# Designing a minibinder for a Massilia recombinase domain-containing protein

The target is a recombinase domain-containing protein from Massilia, possibly a single domain of it. Its site combines helices and loops, with the hydrophobic side chains lying among polar ones.

Target sequence: MPKPTFGGTLQDASYYTAVSNIINVLREHSTLNVIASHLNTNGFRSPSGKPFNKSRVATFIRSPHYKH

Starting 94-residue binder: SKELSEERVQRIAKKLTRAIRKNVKSDEERSRALTLLVTLITVANQILNGGSAAAVAAAMAYLDDDEFKENVRKAPPEIRELFEELIRLIRDYA

Co-folded model of the target and the binder:
């Protein structure tokens, strides 16, 4: 069972779905660095609250929250 | 249903990535087109999966934004048609 999300609205199910949908669409033709850049530009941050980078996108993809 | 709507959004969005790669030669223009696409996926997610009326209203207002509409209008025809299809799908769930 995943940990409860504090703050509610920052990392709720809508956030995980949105990030998953973006990654799923971009993976076919984009590197993880490019994906991170697009996520950051659109105002998304990693679950830890930090900007995405290659490593944090990879971590998200491996997480149970990534749905494709 | 919401699951079918999500699948249709994803299908059109993937068609868009392929059309952008095929028809947009400049890396800069590809990046701008992909930025527009990511924004639309975000808007779709707020409308289909948003928790608050305020978030949904803001997402719907974005679809009427003049700069957004101009960016869609000036896209190459193949890409513009797919953006317009995606926008219509999103509006149908509002």
């Amino acid at each position: 069972m995943p940990k409860p999300t504090f703050g509610g609205t920052l990392q709720d199910a809508s956030y995980y779905t949105a990030v998953s949908n973006i990654i799923n669409v971009l993976r076919e033709h984009s590197t993880l660095n490019v994906i991170a850049s697009h996520l950051n530009t659109n105002g998304f941050r990693s679950p830890s609250g930090k900007p995405f980078n290659k490593s944090r996108v990879a971590t998200f993809i491996r997480s149970p929250h990534y749905k494709h | 249903s919401k699951e079918l709507s999500e699948e249709r959004v994803q299908r059109i969005a993937k068609k868009l990535t392929r059309a952008i790669r095929k028809n947009v030669k400049s890396d800069e223009e590809r990046s701008r087109a992909l930025t527009l696409l990511v924004t639309l996926i975000t808007v779709a997610n707020q409308i289909l999966n948003g928790g608050s009326a305020a978030a949904v209203a803001a997402a719907m207002a974005y679809l009427d934004d003049d700069e957004f509409k101009e960016n869609v209008r000036k896209a190459p025809p193949e890409i513009r048609e797919l953006f317009e299809e995606l926008i219509r799908l999103i509006r149908d769930y509002a």

Every verdict on binding comes from a prediction of the interface, so structures and outcomes alike are computed rather than measured. Each step mutates the baseline, the best design so far. Residues belong to the binder unless marked as the target's.

## Step 1

Problem: Q10 hydrogen-bonds to target N21 and N24, while V38 nestles among target I22, L26, H38 and N42. What binding outcome is expected from Q10->R with V38->T?

Solution: Likely much impaired relative to the baseline. No reliable binding arrangement emerges. Arginine may fit the polar contacts poorly, and threonine brings a hydroxyl into partly hydrophobic surroundings.

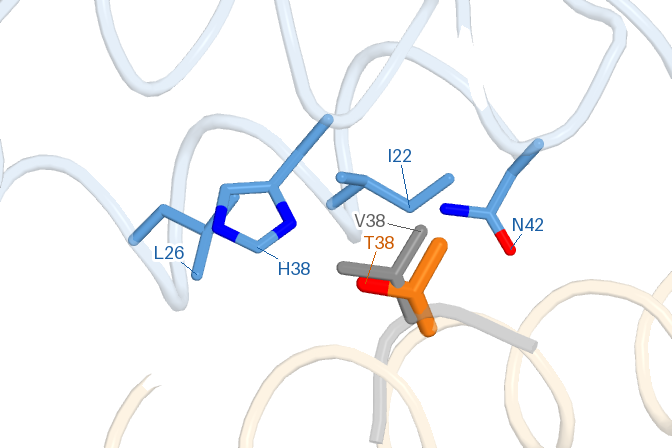
V38->T beside target I22, L26, H38 and N42, with the old side chain gray, the new one orange and target residues blue. Here and below, any dashes link polar atoms that lie close in one sampled model; the text follows the consensus of the predictions, so the two can differ.

## Step 2

Problem: A13 rests on target V25; L34 grazes target L26, S30 and H38. How would you describe the impact of A13->G with L34->F?

Solution: Strongly negative, by prediction. F34 meets target L26 and H38, but G13 and T17 lose their packing against target V25. Glycine may also loosen helix 1.

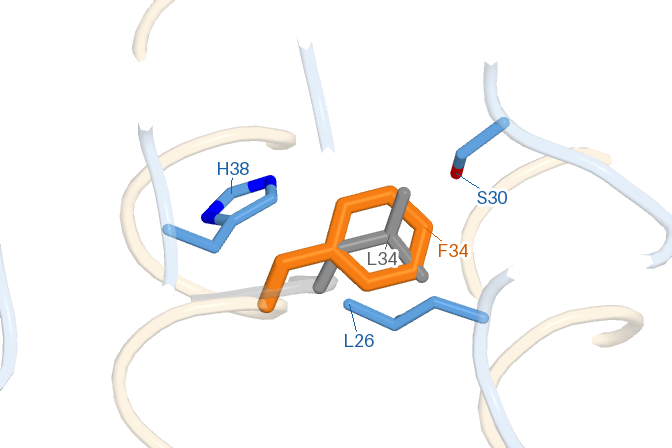
L34->F beside target L26, S30 and H38.

## Step 3

Problem: K14 lies against target N24 and V25, and R21 against target H29. How should K14->F with R21->T rank?

Solution: Far below the baseline in predicted binding. F14 keeps the same neighbors, but T21 hardly reaches target H29. Q10's original hydrogen bonds and R18's salt bridge to target E28 disappear, which plausibly contributes.

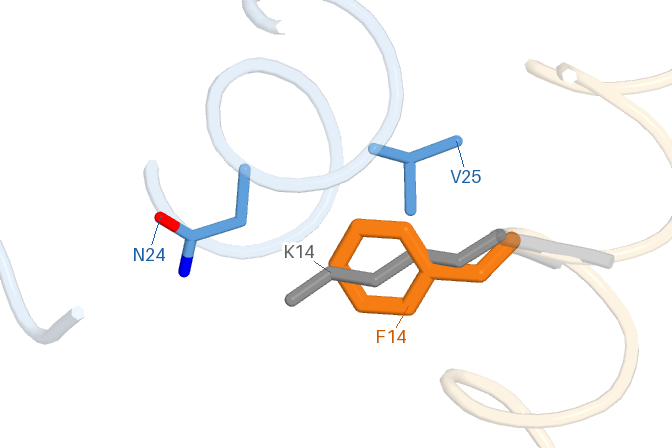
K14->F beside target N24 and V25.

## Step 4

Problem: On helix 2, L34 skims target L26 and H38, which V38 contacts closely. Does L34->E with V38->I help or hurt?

Solution: It hurts predicted binding greatly. I38 keeps valine's partners, and E34 hydrogen-bonds to target H38 while T35 stops doing so. These modest changes do not readily explain the drop.

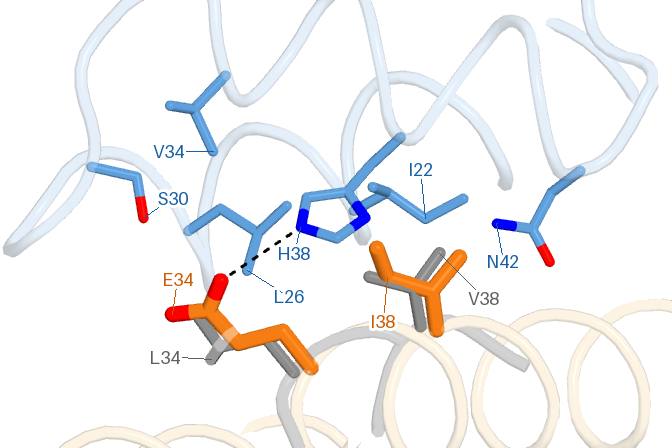
V38->I and L34->E beside target I22, L26, H38 and N42.

## Step 5

Problem: L34 borders the patch around target I22, L26 and H38 that V38 occupies. What is expected from L34->F with V38->F?

Solution: Predicted binding is severely impaired, and the binder cannot be placed with confidence. Aromatic rings one turn apart may overcrowd the patch.

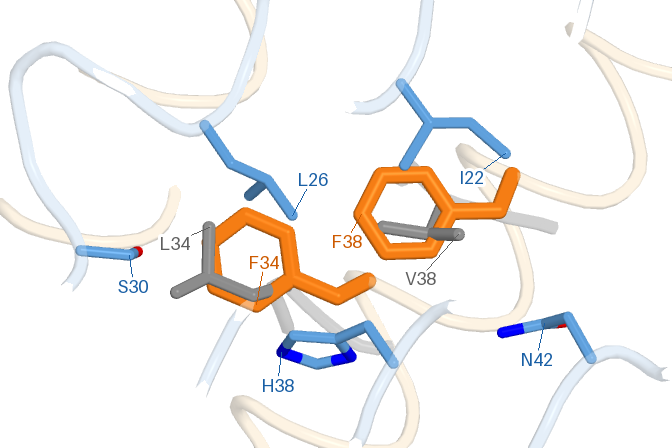
V38->F and L34->F beside target I22, L26, H38 and N42.

## Step 6

Problem: L34 brushes target L26, while I41 presses on target N21, I22 and V25. What is the impact of L34->F with I41->V?

Solution: Very negative, as modelled, with no dependable complex. Valine may underfill position 41, although L34->F also appears in other poor variants.

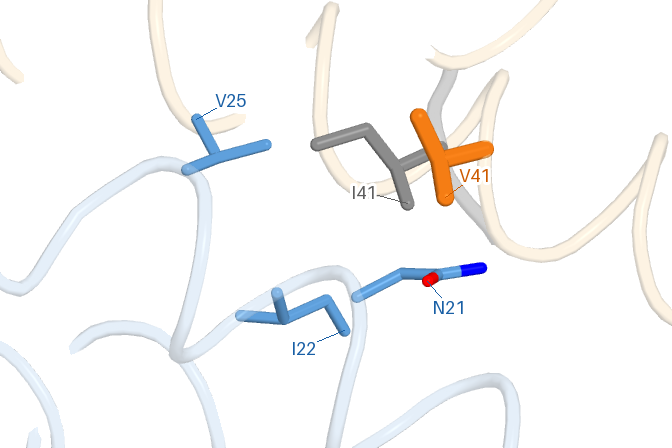
I41->V beside target N21, I22 and V25.

## Step 7

Problem: V38 sits against target I22 and L26; N45 hydrogen-bonds to target S14 and touches target A18. Where does V38->F with N45->H rank?

Solution: Far below the baseline in the prediction, with uncertain placement. The rings may be too bulky, and histidine may not reproduce asparagine's hydrogen bonds.

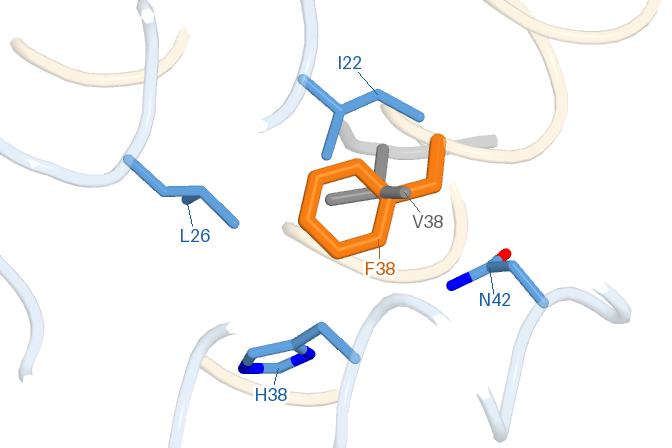
V38->F beside target I22, L26, H38 and N42.

## Step 8

Problem: R18 forms a salt bridge with target E28; N49 just reaches target S14 and T17. Does R18->H with N49->E help or hurt?

Solution: It is predicted to hurt. E49 settles against target S14 and T17, but H18 only grazes target H29. Losing the charge pair probably outweighs the added packing.

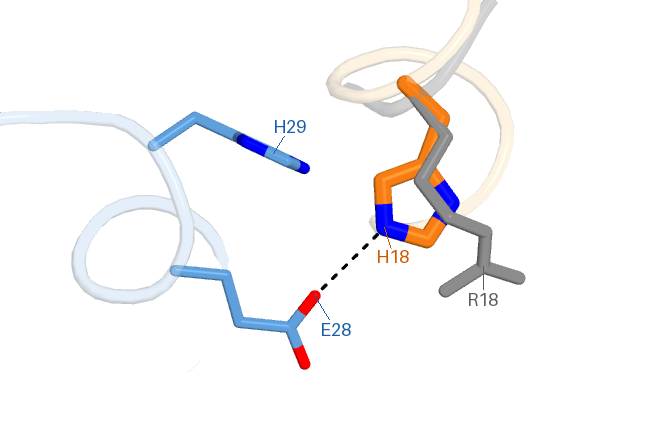
R18->H beside target E28 and H29.

## Step 9

Problem: E6 lightly touches target T17 and N21, and A13 faces target V25. What outcome do you expect from E6->D with A13->N?

Solution: Computed binding is greatly impaired, and no clear arrangement is found. Asparagine may be too large and polar for alanine's close hydrophobic contact.

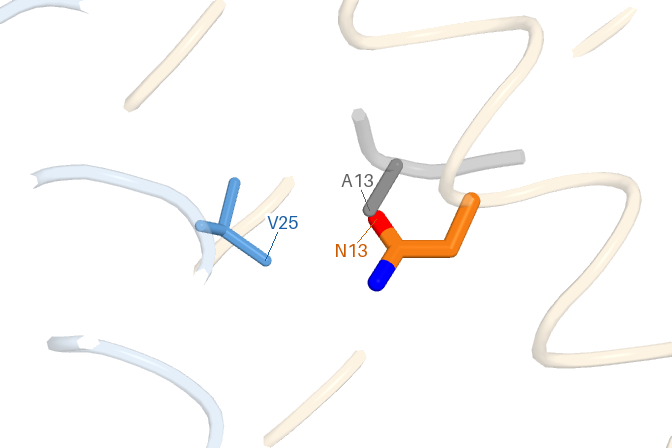
A13->N beside target V25.

## Step 10

Problem: T17 leans on target V25, and N45 hydrogen-bonds to target S14. How would you describe the impact of T17->Y with N45->K?

Solution: Heavily negative in the model, leaving the contacts uncertain. Tyrosine may crowd the interface, and lysine cannot both donate and accept hydrogen bonds as asparagine does.

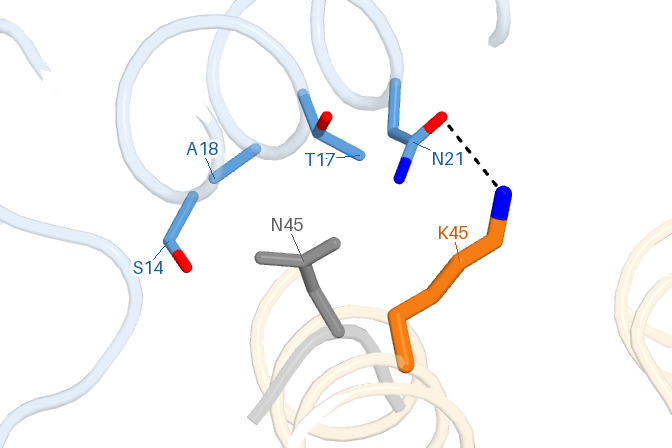
N45->K beside target S14, T17, A18 and N21.

## Step 11

Problem: T17 and V38 help cover target V25, I22 and L26. How should T17->W with V38->Y rank?

Solution: Far beneath the baseline, by prediction. The binder finds no convincing position, suggesting too little room for these large aromatics together.

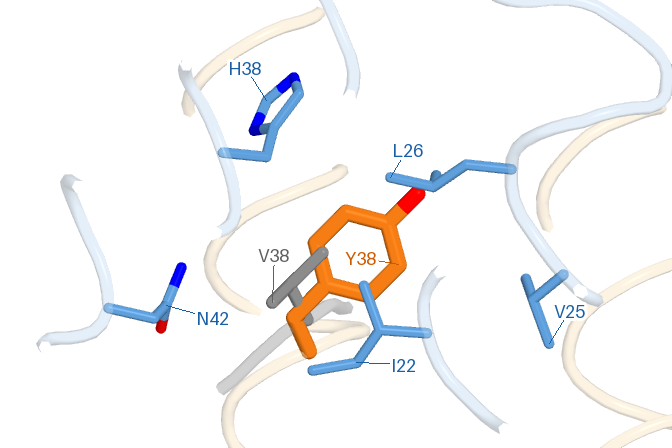
V38->Y, with the variant laid onto the earlier design's pose, beside target I22, V25, L26, H38 and N42.

## Step 12

Problem: L37 grazes target V25, while I41 fits against target N21, I22 and V25. Does L37->I with I41->H help or hurt?

Solution: It hurts badly in the prediction, which yields no trustworthy interface. A polar ring may suit this hydrophobic spot poorly.

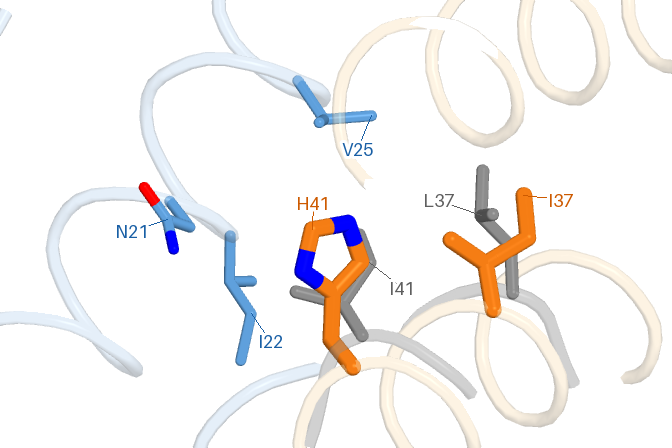
I41->H and L37->I beside target N21, I22 and V25.

## Step 13

Problem: Q10 hydrogen-bonds to target N21 and N24; I41 covers target I22 and V25. What is expected from Q10->L with I41->T?

Solution: Modelled binding is much impaired, with no well-defined placement. Leucine's side chain cannot hydrogen-bond, and threonine offers less hydrophobic surface; either could be responsible.

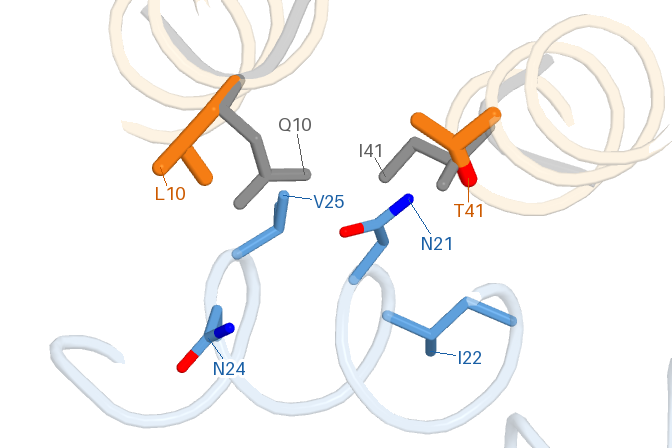
Q10->L and I41->T beside target N21, I22, N24 and V25.

## Step 14

Problem: T35 hydrogen-bonds to target H38; A58, on helix 3, has no lasting target contact. What is the impact of T35->N with A58->E?

Solution: Positive, by prediction, and both mutations enter the baseline. N35 hydrogen-bonds to target N42, N49 packs against target S14, and E58 still lacks a steady partner. The longer amide at 35 may suit this polar edge, but neither mutation is tested alone.

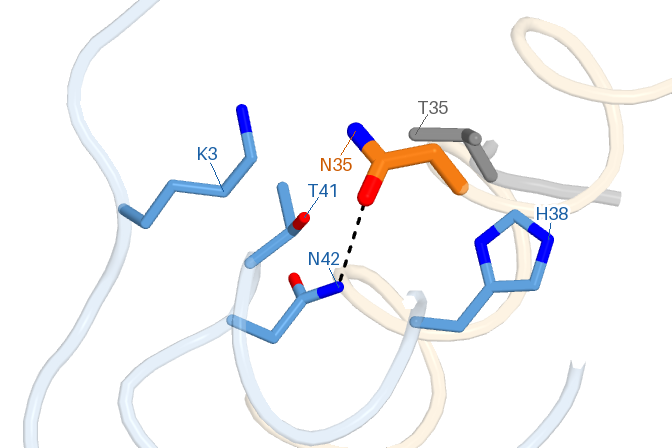
T35->N beside target K3, H38, T41 and N42.

## Step 15

Problem: A13 abuts target V25; E67, on helix 4, makes no consistent target contact. Where does A13->V with E67->Y rank?

Solution: Far below the baseline in predicted binding. The binder shifts, V13 scarcely meets target V25, and Q10 loses its hold on target N21 and N24. Valine's branch may displace helix 1.

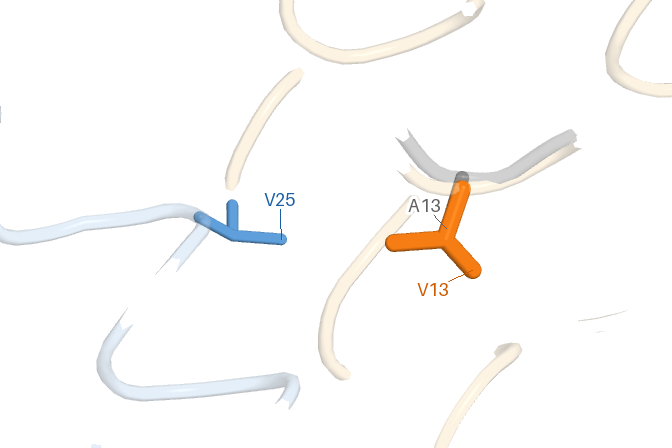
A13->V beside target V25, with the old binder laid onto the new pose.

## Step 16

Problem: Q10 hydrogen-bonds to target N21 and N24, and T17 touches target V25. Does Q10->T with T17->I help or hurt?

Solution: It hurts computed binding sharply. I17 spreads across target V25, L26 and H29, but T10 lacks glutamine's hydrogen bonds and R18's salt bridge breaks. The extra packing apparently cannot compensate.

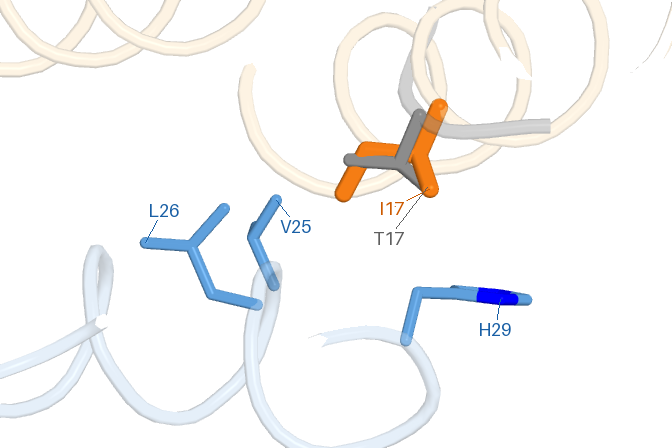
T17->I beside target V25, L26 and H29.

## Step 17

Problem: T42 contacts target F6 and F44; loop residue D65 brushes target M1. What outcome do you expect from T42->G with D65->R?

Solution: Predicted binding improves, and both mutations join the baseline. R65 lies along target M1 and hydrogen-bonds to the backbone of target M1 and P2. G42 only skims target F6, while T39 gains a hydrogen bond to target K3, and E6 to target N21. Arginine may secure the target's N-terminus and glycine may make room for it, though their effects cannot be separated.

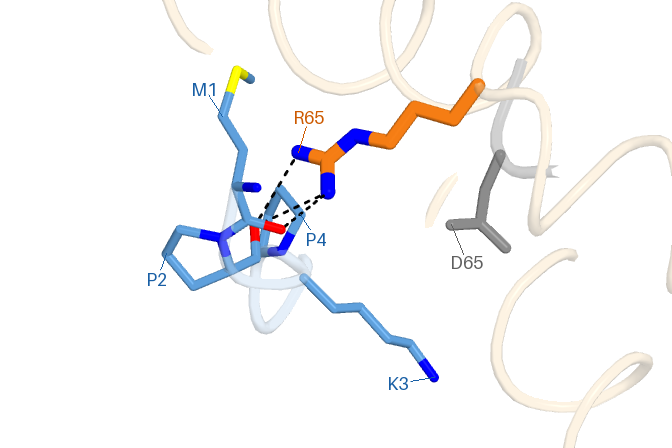
D65->R beside target M1, P2, K3 and P4.

## Step 18

Problem: R18 pairs with target E28 and touches target H29; L34 now rests on target H38. How would you describe the impact of R18->L with L34->K?

Solution: Negative, as predicted here. K34 contacts target L26 and H38 and hydrogen-bonds to target S30, but L18 hardly reaches target H29. As in step 8, the lost salt bridge is a likely cost.

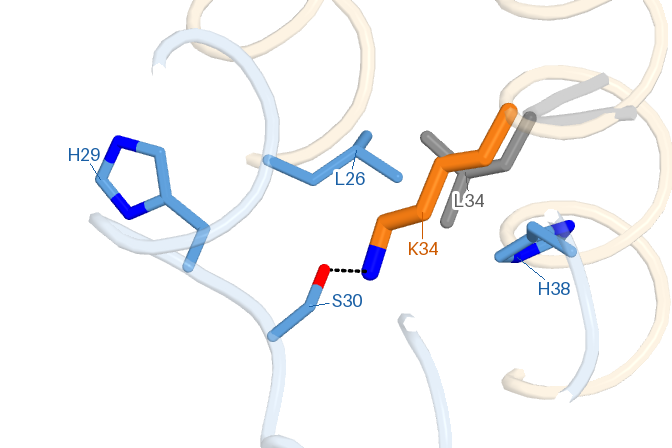
L34->K beside target L26, H29, S30 and H38.

## What this target wants

The best design carries T35->N, T42->G, A58->E and D65->R. Its predicted binding is far better than the start's, and its interface is modelled with confidence.

Final sequence: SKELSEERVQRIAKKLTRAIRKNVKSDEERSRALNLLVTLIGVANQILNGGSAAAVAEAMAYLDRDEFKENVRKAPPEIRELFEELIRLIRDYA

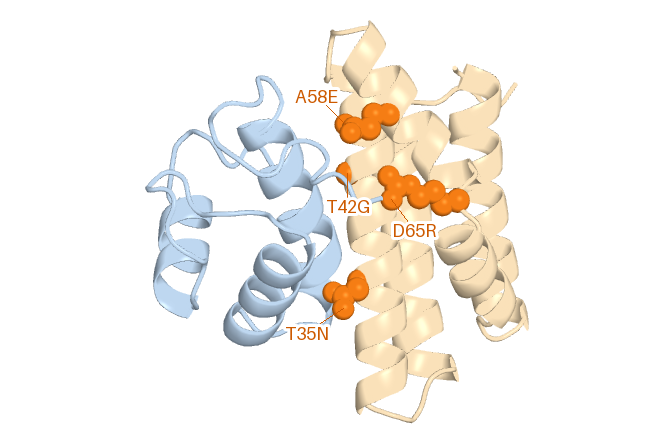
The final complex, with the target pale blue, the binder pale orange and side chains that differ from the start as orange spheres.

Because mutations come in pairs, preferences at single positions are inferences. The predictions favor a compact hydrophobic center, with A13, V38 and I41 over target I22 and V25. Around it they favor polar side chains of suitable reach: Q10 for target N21 and N24, N45 for target S14, and positively charged R18 for target E28.

They also favor N35, an amide beside target H38 and N42, together with E58, which touches target P4 in the final complex. Tiny G42 is favored in combination with R65, whose long side chain donates hydrogen bonds to the target's N-terminal backbone.

The predictions argue against aromatics at 17, 34 or 38, resizing A13, shrinking I41 or making it polar, and trading the polar contacts of Q10, R18 or N45 for extra bulk or packing.